User: An isoleucine on one strand, touched by several binder side chains at once, marks the site on this target, a Cupin type-2 domain-containing protein from Cyclobacteriaceae bacterium.

The target is: MAIRLITDVKSSDLNIKKIFKSDSCETLLFKLKKGEEIPNHVTQKKALLIMHKGKVVFHINTTDIELISGNTYEIPKDEVHNVKARADAIFFIVR

The starting nanobody is: QVQLVESGGGLAQAGGSLRLSCAASGRTDDDFLMAWFRQPPGKEREFVAAGLWLIDITYYADSVKGRFTISRDNAKNTVYLQMNSLKPEDTAVYYCAAGSNKLSIEPEDFKYWGQGTQVTVSS

Predicted structure:
């Protein structure tokens, strides 16, 4: 069975879940409440952020990038970044 | 239920190193966020470091950045805290803690706790 609702992931106590994995790629679901954040970190390989709902500020180097529903952003590897939710937000990371 | 057991504490000189281990047993499907906290003498428990291995993220209290490193051995279900360049103010009981996949530095958000291991740093 392949159809799943993103709301099936319990949201109140969980920020991140791997929702798909294959030999060459995985997809993570992120759920942040307004004011929550993913702290500074790097990724070991390039990743694609896909905004599903809400608003986040993606900070990389000295730049703040606002991402809202429908936006995508390519996260370079080895660059320090963080994500702050300005509203309750749901997004995916494909890597 | 998750059981956490810390080890590796002891006496060190300022500038020295220690490596703490936290062995986890029991159900681990809820335990993607692992953290170290410490309680200095006469003070409240404070955050030290955490790791969420699902996304290879680690984060640290400012007081330990660049000196301490959190890591994990997935095969042994064990988390480590490598403590370098130790200072007398690092003296504390160090606790391993586990929570859900919610990023947090607040002790109230961690469901499981180890018994603690004493680290003492002499000047």
């Amino acid at each position: 069975m392949a159809i799943r609702l993103i709301t099936d992931v319990k949201s109140s106590d969980l920020n991140i879940k791997k929702i798909f994995k294959s030999d060459s790629c995985e997809t993570l679901l992120f759920k942040l409440k307004k004011g929550e954040e993913i702290p500074n970190h790097v990724t070991q390989k390039k990743a694609l952020l896909i905004m599903h709902k809400g608003k986040v500020v993606f900070h990389i180097n000295t730049t703040d990038i606002e991402l809202i529903s429908g936006n995508t952003y390519e996260i370079p590897k080895d660059e320090v970044h963080n994500v702050k939710a300005r509203a309750d937000a749901i997004f995916f990371i494909v890597r | 239920q998750v059981q956490l057991v810390e080890s590796g504490g002891g006496l060190a000189q300022a500038g020295g190193s220690l490596r703490l281990s936290c062995a986890a047993s029991g159900r681990t499907d809820d335990d993607f966020l692992m953290a170290w906290f410490r309680q200095p003498p006469g003070k409240e428990r404070e955050f030290v470091a955490a790791g969420l291995w699902l996304i290879d993220i680690t984060y640290y209290a400012d007081s330990v950045k660049g000196r301490f490193t959190i890591s994990r051995d997935n095969a042994k279900n064990t988390v480590y805290l490598q403590m370098n360049s130790l200072k007398p103010e690092d003296t504390a009981v160090y606790y391993c803690a586990a929570g859900s996949n919610k990023l947090s530095i607040e002790p109230e958000d961690f469901k499981y706790w180890g018994q603690g291991t004493q680290v003492t740093v002499s000047s």

How do they meet?

Reply: That isoleucine is the target's I16, numbering each chain sequentially without an antibody scheme. The nanobody's L54, I55 and L103 rest on it, while its I57 and Y59 reach the target's loop at H41 and P39. Every structure and effect here is computed, with no experiment to confirm it. Each mutation is in the nanobody and is judged against the baseline, the best design so far.

User: L52 in CDR2 only grazes the target's I16. Is the L52F mutant predicted to bind more or less avidly?

Reply: About equally, so the baseline stays. The ring settles against I16, but the binder's I55 loses the target's L28, and the two changes may cancel.

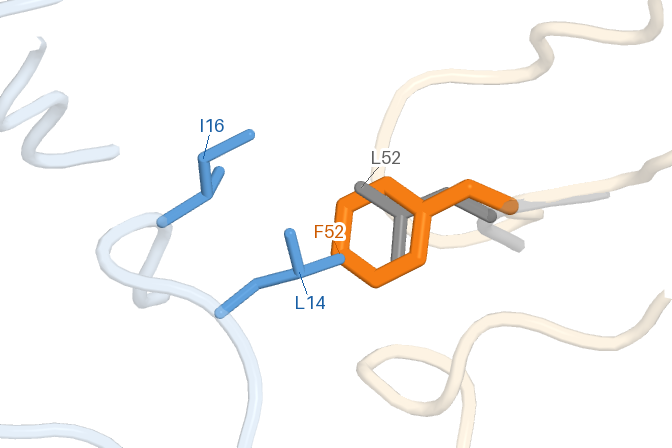
L52F beside the target's L14 and I16, with the old side chain gray, the new one orange and target residues blue. Only one of the repeated predictions is pictured each time, with dashes for its possible hydrogen bonds; a bond that most other predictions lack is treated as absent in the text.

User: Y59 in CDR2 rests on the target's P39. In CDR3, N101 brushes its D13 to N15, and L103 contacts its I16 and I38. Are Y59N, N101Q and L103N together likely to harm binding?

Reply: Yes, likely harmful. No reliable pose emerges. Swapping two hydrophobic contacts for small polar amides is a plausible cause, though no single mutation can be blamed.

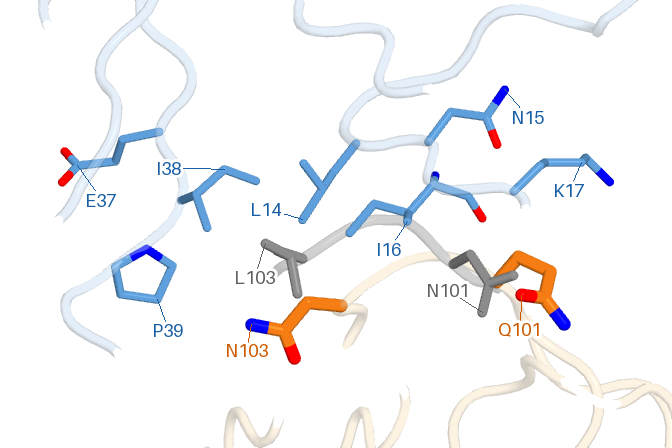
N101Q and L103N near the target's N15, I16 and I38.

User: D31 in CDR1 has no steady partner, D56 in CDR2 skims the target's V42, and L103 lies on its I16 and I38. With D31E, D56L and L103I, would predicted binding remain the same?

Reply: No, it would increase, and this becomes the baseline. E31 forms a salt bridge with the target's K17, L56 lies against its Q44, and I103 covers its I38 and P39. The binder's I55 and Y59 lose the target's L28 and P39, respectively. Glutamate's longer reach and the new packing may both help, but their shares are unknown.

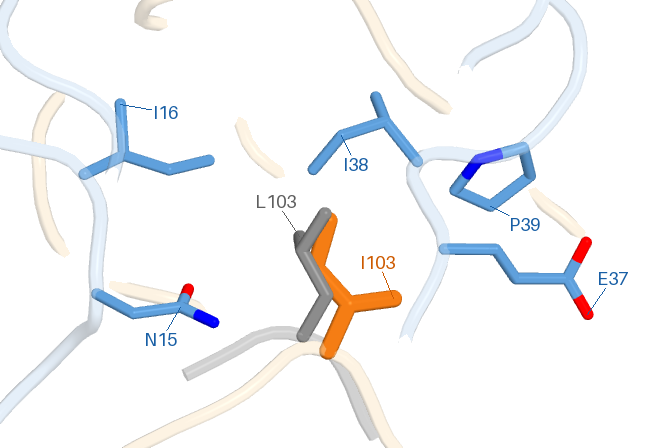
L103I near the target's I16, I38 and P39.

User: I57 in CDR2 sits against the target's P39 and H41. Is the nanobody predicted to be a worse binder after I57F?

Reply: Yes, worse. Phenylalanine keeps both partners, and the binder's L54 even gains the target's K18. The contacts don't explain the loss, though a rigid ring may fit this loop less well.

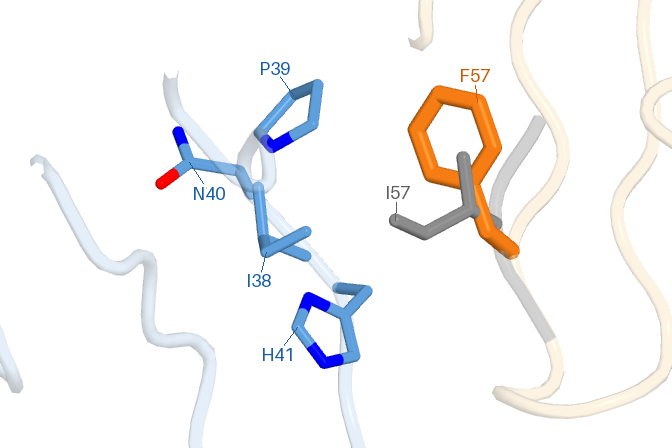
I57F beside the target's P39 and H41.

User: K102 in CDR3 lightly touches the target's D13, L14, N15 and E36. Would K102L improve the modelled binder?

Reply: Probably not; it looks worse. Leucine only grazes the target's L14 and L32, and the binder's N101 loses its backbone hydrogen bond with N15. Lysine's positive charge presumably suits these acidic surroundings better.

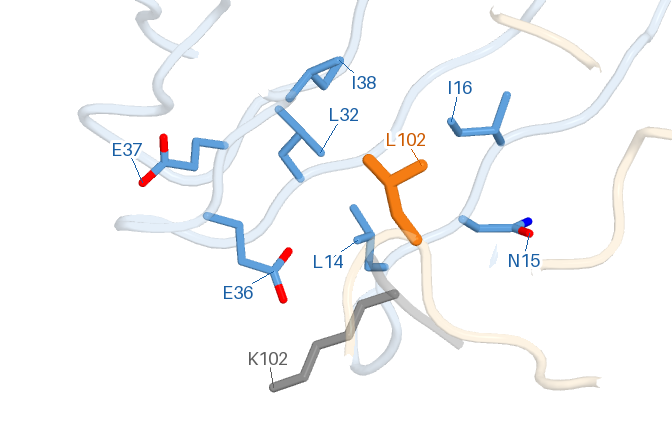
K102L near the target's L14, L32 and E36.

User: L56 rests on the target's Q44. In CDR3, S100 brushes its D13 and L14, and N101 bonds backbone to backbone with its D13 and N15. Is a mutant with L56G, S100D and N101G predicted to be stronger or weaker?

Reply: Neither, about on par, so it is not kept. G56 only skims the target's H41, but the binder's D100 and K102 gain contact with L14 and D13, respectively. G101 bonds to the target's backbone at N15 and I16, which needs no side chain. Gains and losses may offset each other.

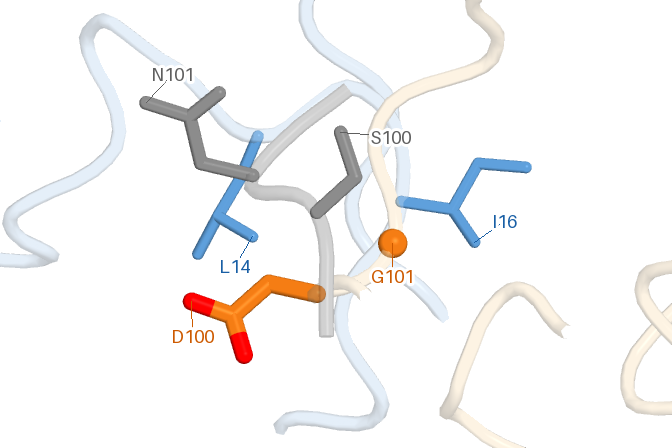
N101G and S100D near the target's L14 and I16, with the old binder laid onto the new pose.

User: D30 in CDR1 grazes the target's K18. L54 in CDR2 touches its L28 and bonds through the backbone to its R95, while N101 pairs with its D13 and N15. Do D30L, L54W and N101H together give more or less avid predicted binding?

Reply: Far less avid, with no trustworthy pose. Tryptophan may be too bulky for the space at 54, but either other mutation could be responsible.

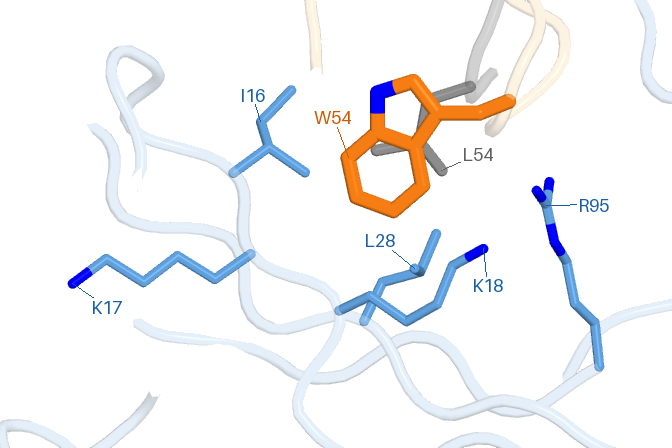
L54W near the target's I16, L28 and R95.

User: I57 still lies on the target's P39 and H41. Is I57L likely to be harmful to binding?

Reply: No, likely beneficial, and it joins the baseline. Leucine keeps both contacts, and the binder's I55 now reaches H41 too. Moving the branch one carbon outward probably lets the two side chains fit around the histidine.

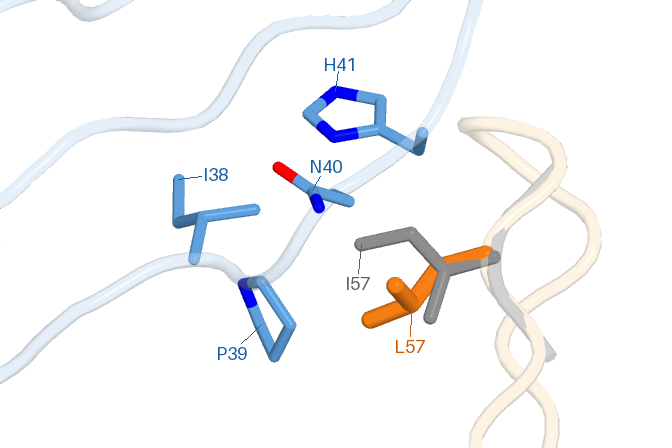
I57L beside the target's P39 and H41.

User: Now L57 covers the target's P39 and H41. If L57M were the only difference, would predicted binding stay the same?

Reply: No, it would decrease. Methionine touches the same pair, so contacts alone give no reason. Since leucine also beats isoleucine and phenylalanine, exact shape seems to matter more than hydrophobicity.

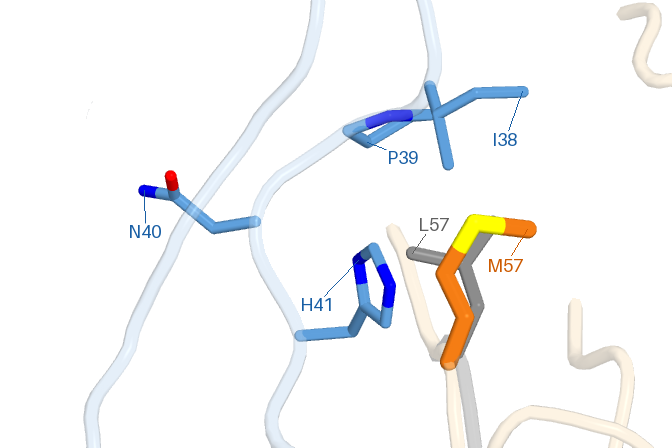
L57M beside the target's P39 and H41.

User: G99 in CDR3 has no steady contact with the target. Does G99V leave a worse binder in the predictions?

Reply: No, a better one, and it is carried forward. Valine has no steady contact either, but the binder's N101 gains packing on the target's L14 and a backbone bond with its I16. The binder's E31 gains a hydrogen bond to the backbone of K18, while I103 gives up P39. Replacing flexible glycine may steady CDR3 in a useful shape.

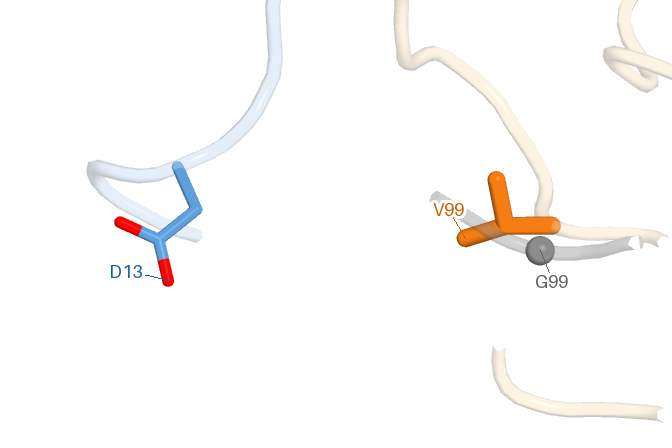
G99V with the target's D13.

User: I103 leans on the target's I38, and its backbone bonds to the target's N15. Would I103R make the predicted binder better?

Reply: Probably not; it looks far worse. Arginine bonds to the backbone of the target's E37 but leaves I38. The binder's L52 and L54 lose I16, and its E31 loses the K18 bond, although its D30 gains a salt bridge there. New polar bonds apparently cannot repay the lost hydrophobic packing.

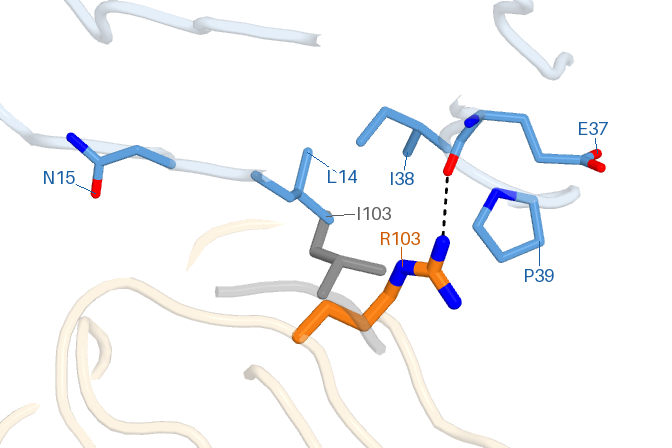
I103R near the target's N15, E37 and I38.

User: I55 in CDR2 nestles among the target's I16, F30 and H41. Is I55Y predicted to be stronger or weaker?

Reply: Much weaker. Tyrosine keeps all three and adds the target's L28 and I93. Other binder residues gain contacts too, while E31 loses its K18 bond. More contact need not mean a better fit: the large ring may crowd this hydrophobic patch or bury its hydroxyl unfavorably.

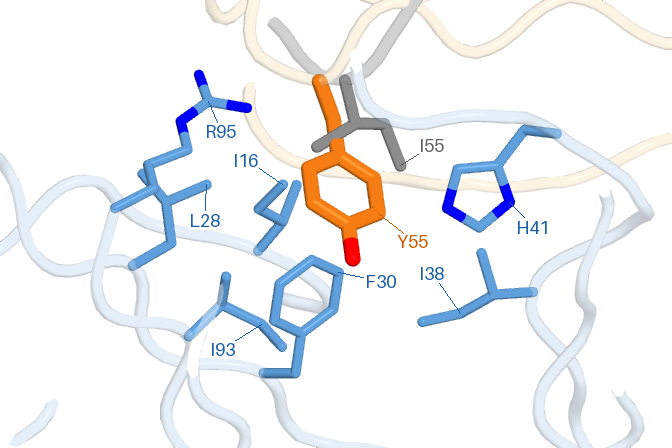
I55Y among the target's I16, L28, F30, H41 and I93.

User: L52 touches the target's I16, N101 rests on its L14 and bonds with its N15 and I16, and K102 lies on and bonds to its D13. With L52Y, N101G and K102R, is modelled binding more or less avid?

Reply: Far less avid. Y52 still touches I16 and G101 keeps the backbone pairing, but R102 only brushes the target's D13 and N15. The binder's L54 and I55 both lose I16, although I103 gains it. CDR2 may be displaced, but the cause is not isolated.

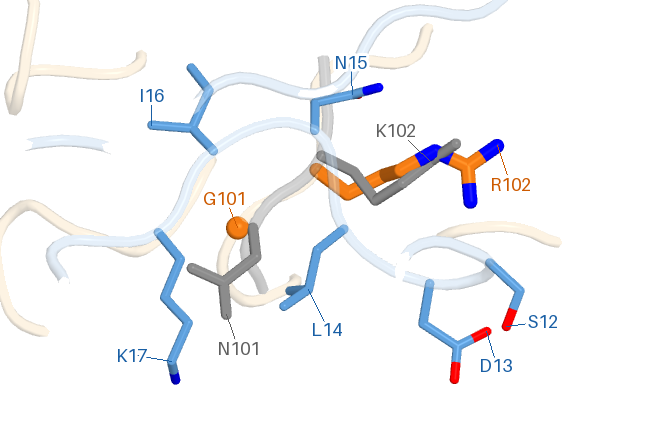
N101G and K102R near the target's D13, N15 and I16.

User: E31 bonds to the backbone of the target's K18. L52 and L54 share its I16, and L54 also meets its L28 and R95. Are E31Y, L52W and L54M together likely to hurt binding?

Reply: Yes, likely very harmful. No dependable pose is found. Losing the carboxylate and reshaping two neighbors of I16 could each contribute.

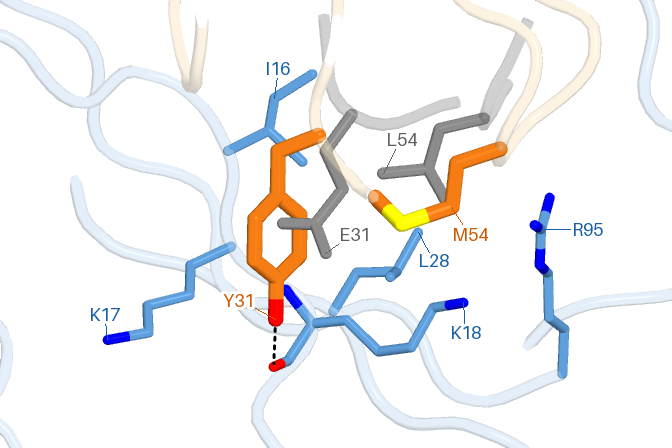
L54M and E31Y near the target's I16, K18 and L28.

User: N101 lies on the target's L14 and bonds with the backbone of its N15 and I16. With N101G alone, would predicted binding remain the same?

Reply: Yes, about the same, so the baseline keeps asparagine. Glycine loses the L14 contact but retains both backbone pairings, suggesting that the main chain does the work. This also points to L52Y, K102R or the combination as the trouble in that earlier triple mutant.

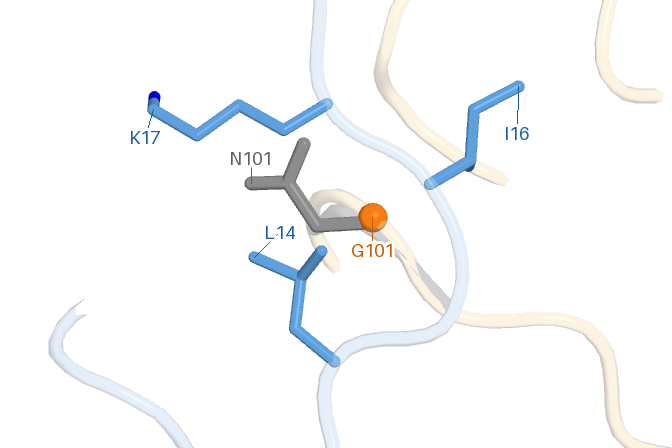
N101G near the target's L14, I16 and K17.

User: L33 in CDR1 makes no lasting contact with the target. Is the nanobody expected to bind worse after L33F?

Reply: Yes, worse. F33 has no lasting contact either. However, the binder's I103 moves from the target's I38 to I16, and its E31 trades the K18 hydrogen bond for simple packing. The larger ring may nudge the neighboring loops.

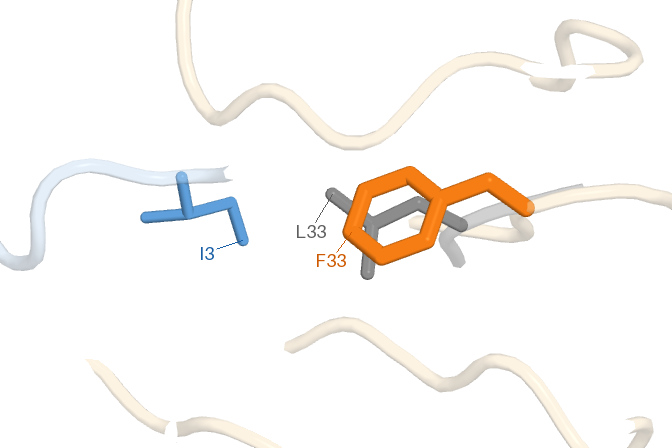
L33F with the target's I3.

User: I55 contacts the target's I16, F30 and H41. Would I55L make the modelled binder better?

Reply: Probably not; it looks worse. Leucine keeps I16 and F30 but misses H41, and the binder's N101 and K102 lose their packing on the target's L14 and D13. Isoleucine's branch near the backbone seems to fit here, the reverse of the preference at 57.

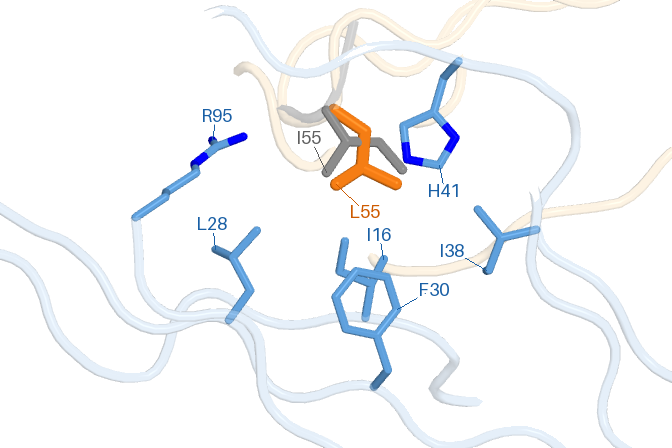
I55L among the target's I16, F30 and H41.

User: With I55 again against the target's I16, F30 and H41, is I55R predicted to be stronger or weaker?

Reply: Much weaker, and no credible pose is found. A long, charged side chain probably suits this mostly nonpolar patch poorly, especially with the target's R95 nearby.

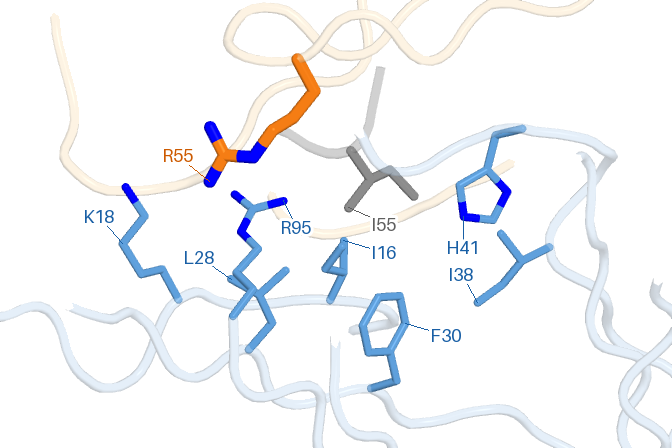
I55R near the target's I16, F30, H41 and R95, with the mutant laid onto the earlier design's pose.

User: Which design is best overall?

Reply: The one carrying D31E, D56L, I57L, G99V and L103I. It is predicted to bind far better than the start, with a confidently modelled interface.

Its sequence is: QVQLVESGGGLAQAGGSLRLSCAASGRTDDEFLMAWFRQPPGKEREFVAAGLWLILLTYYADSVKGRFTISRDNAKNTVYLQMNSLKPEDTAVYYCAAVSNKISIEPEDFKYWGQGTQVTVSS

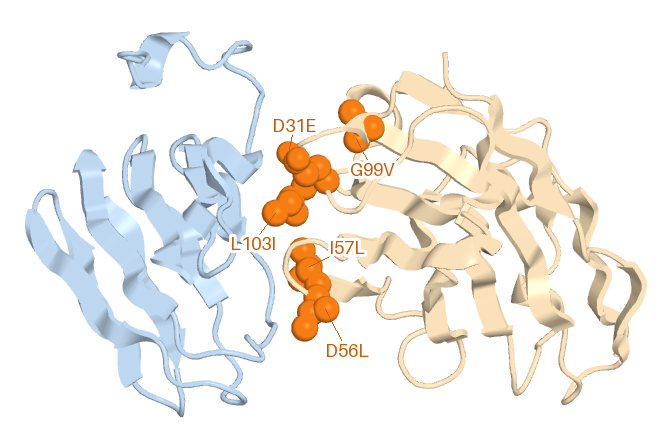
The final complex, with the target pale blue, the binder pale orange and side chains that differ from the start as orange spheres.

User: What does this target want from a binder?

Reply: The predictions favor closely fitted aliphatic side chains in CDR2. The binder's L52, L54 and I55 surround the target's I16, with isoleucine preferred at 55. Leucine is preferred at 57, against the target's P39 and H41, with the binder's Y59 also on P39.

In CDR3 they favor valine at 99, backbone pairing from 101 to the target's N15 and I16, lysine at 102 beside its D13, and a hydrophobic residue at 103 on its I38. The binder's E31 and L56 add contacts, though neither is shown to help alone.

They disfavor arginine at 55 or 103, aromatic rings at 33, 55 or 57, leucine at 55 or 102, and methionine at 57.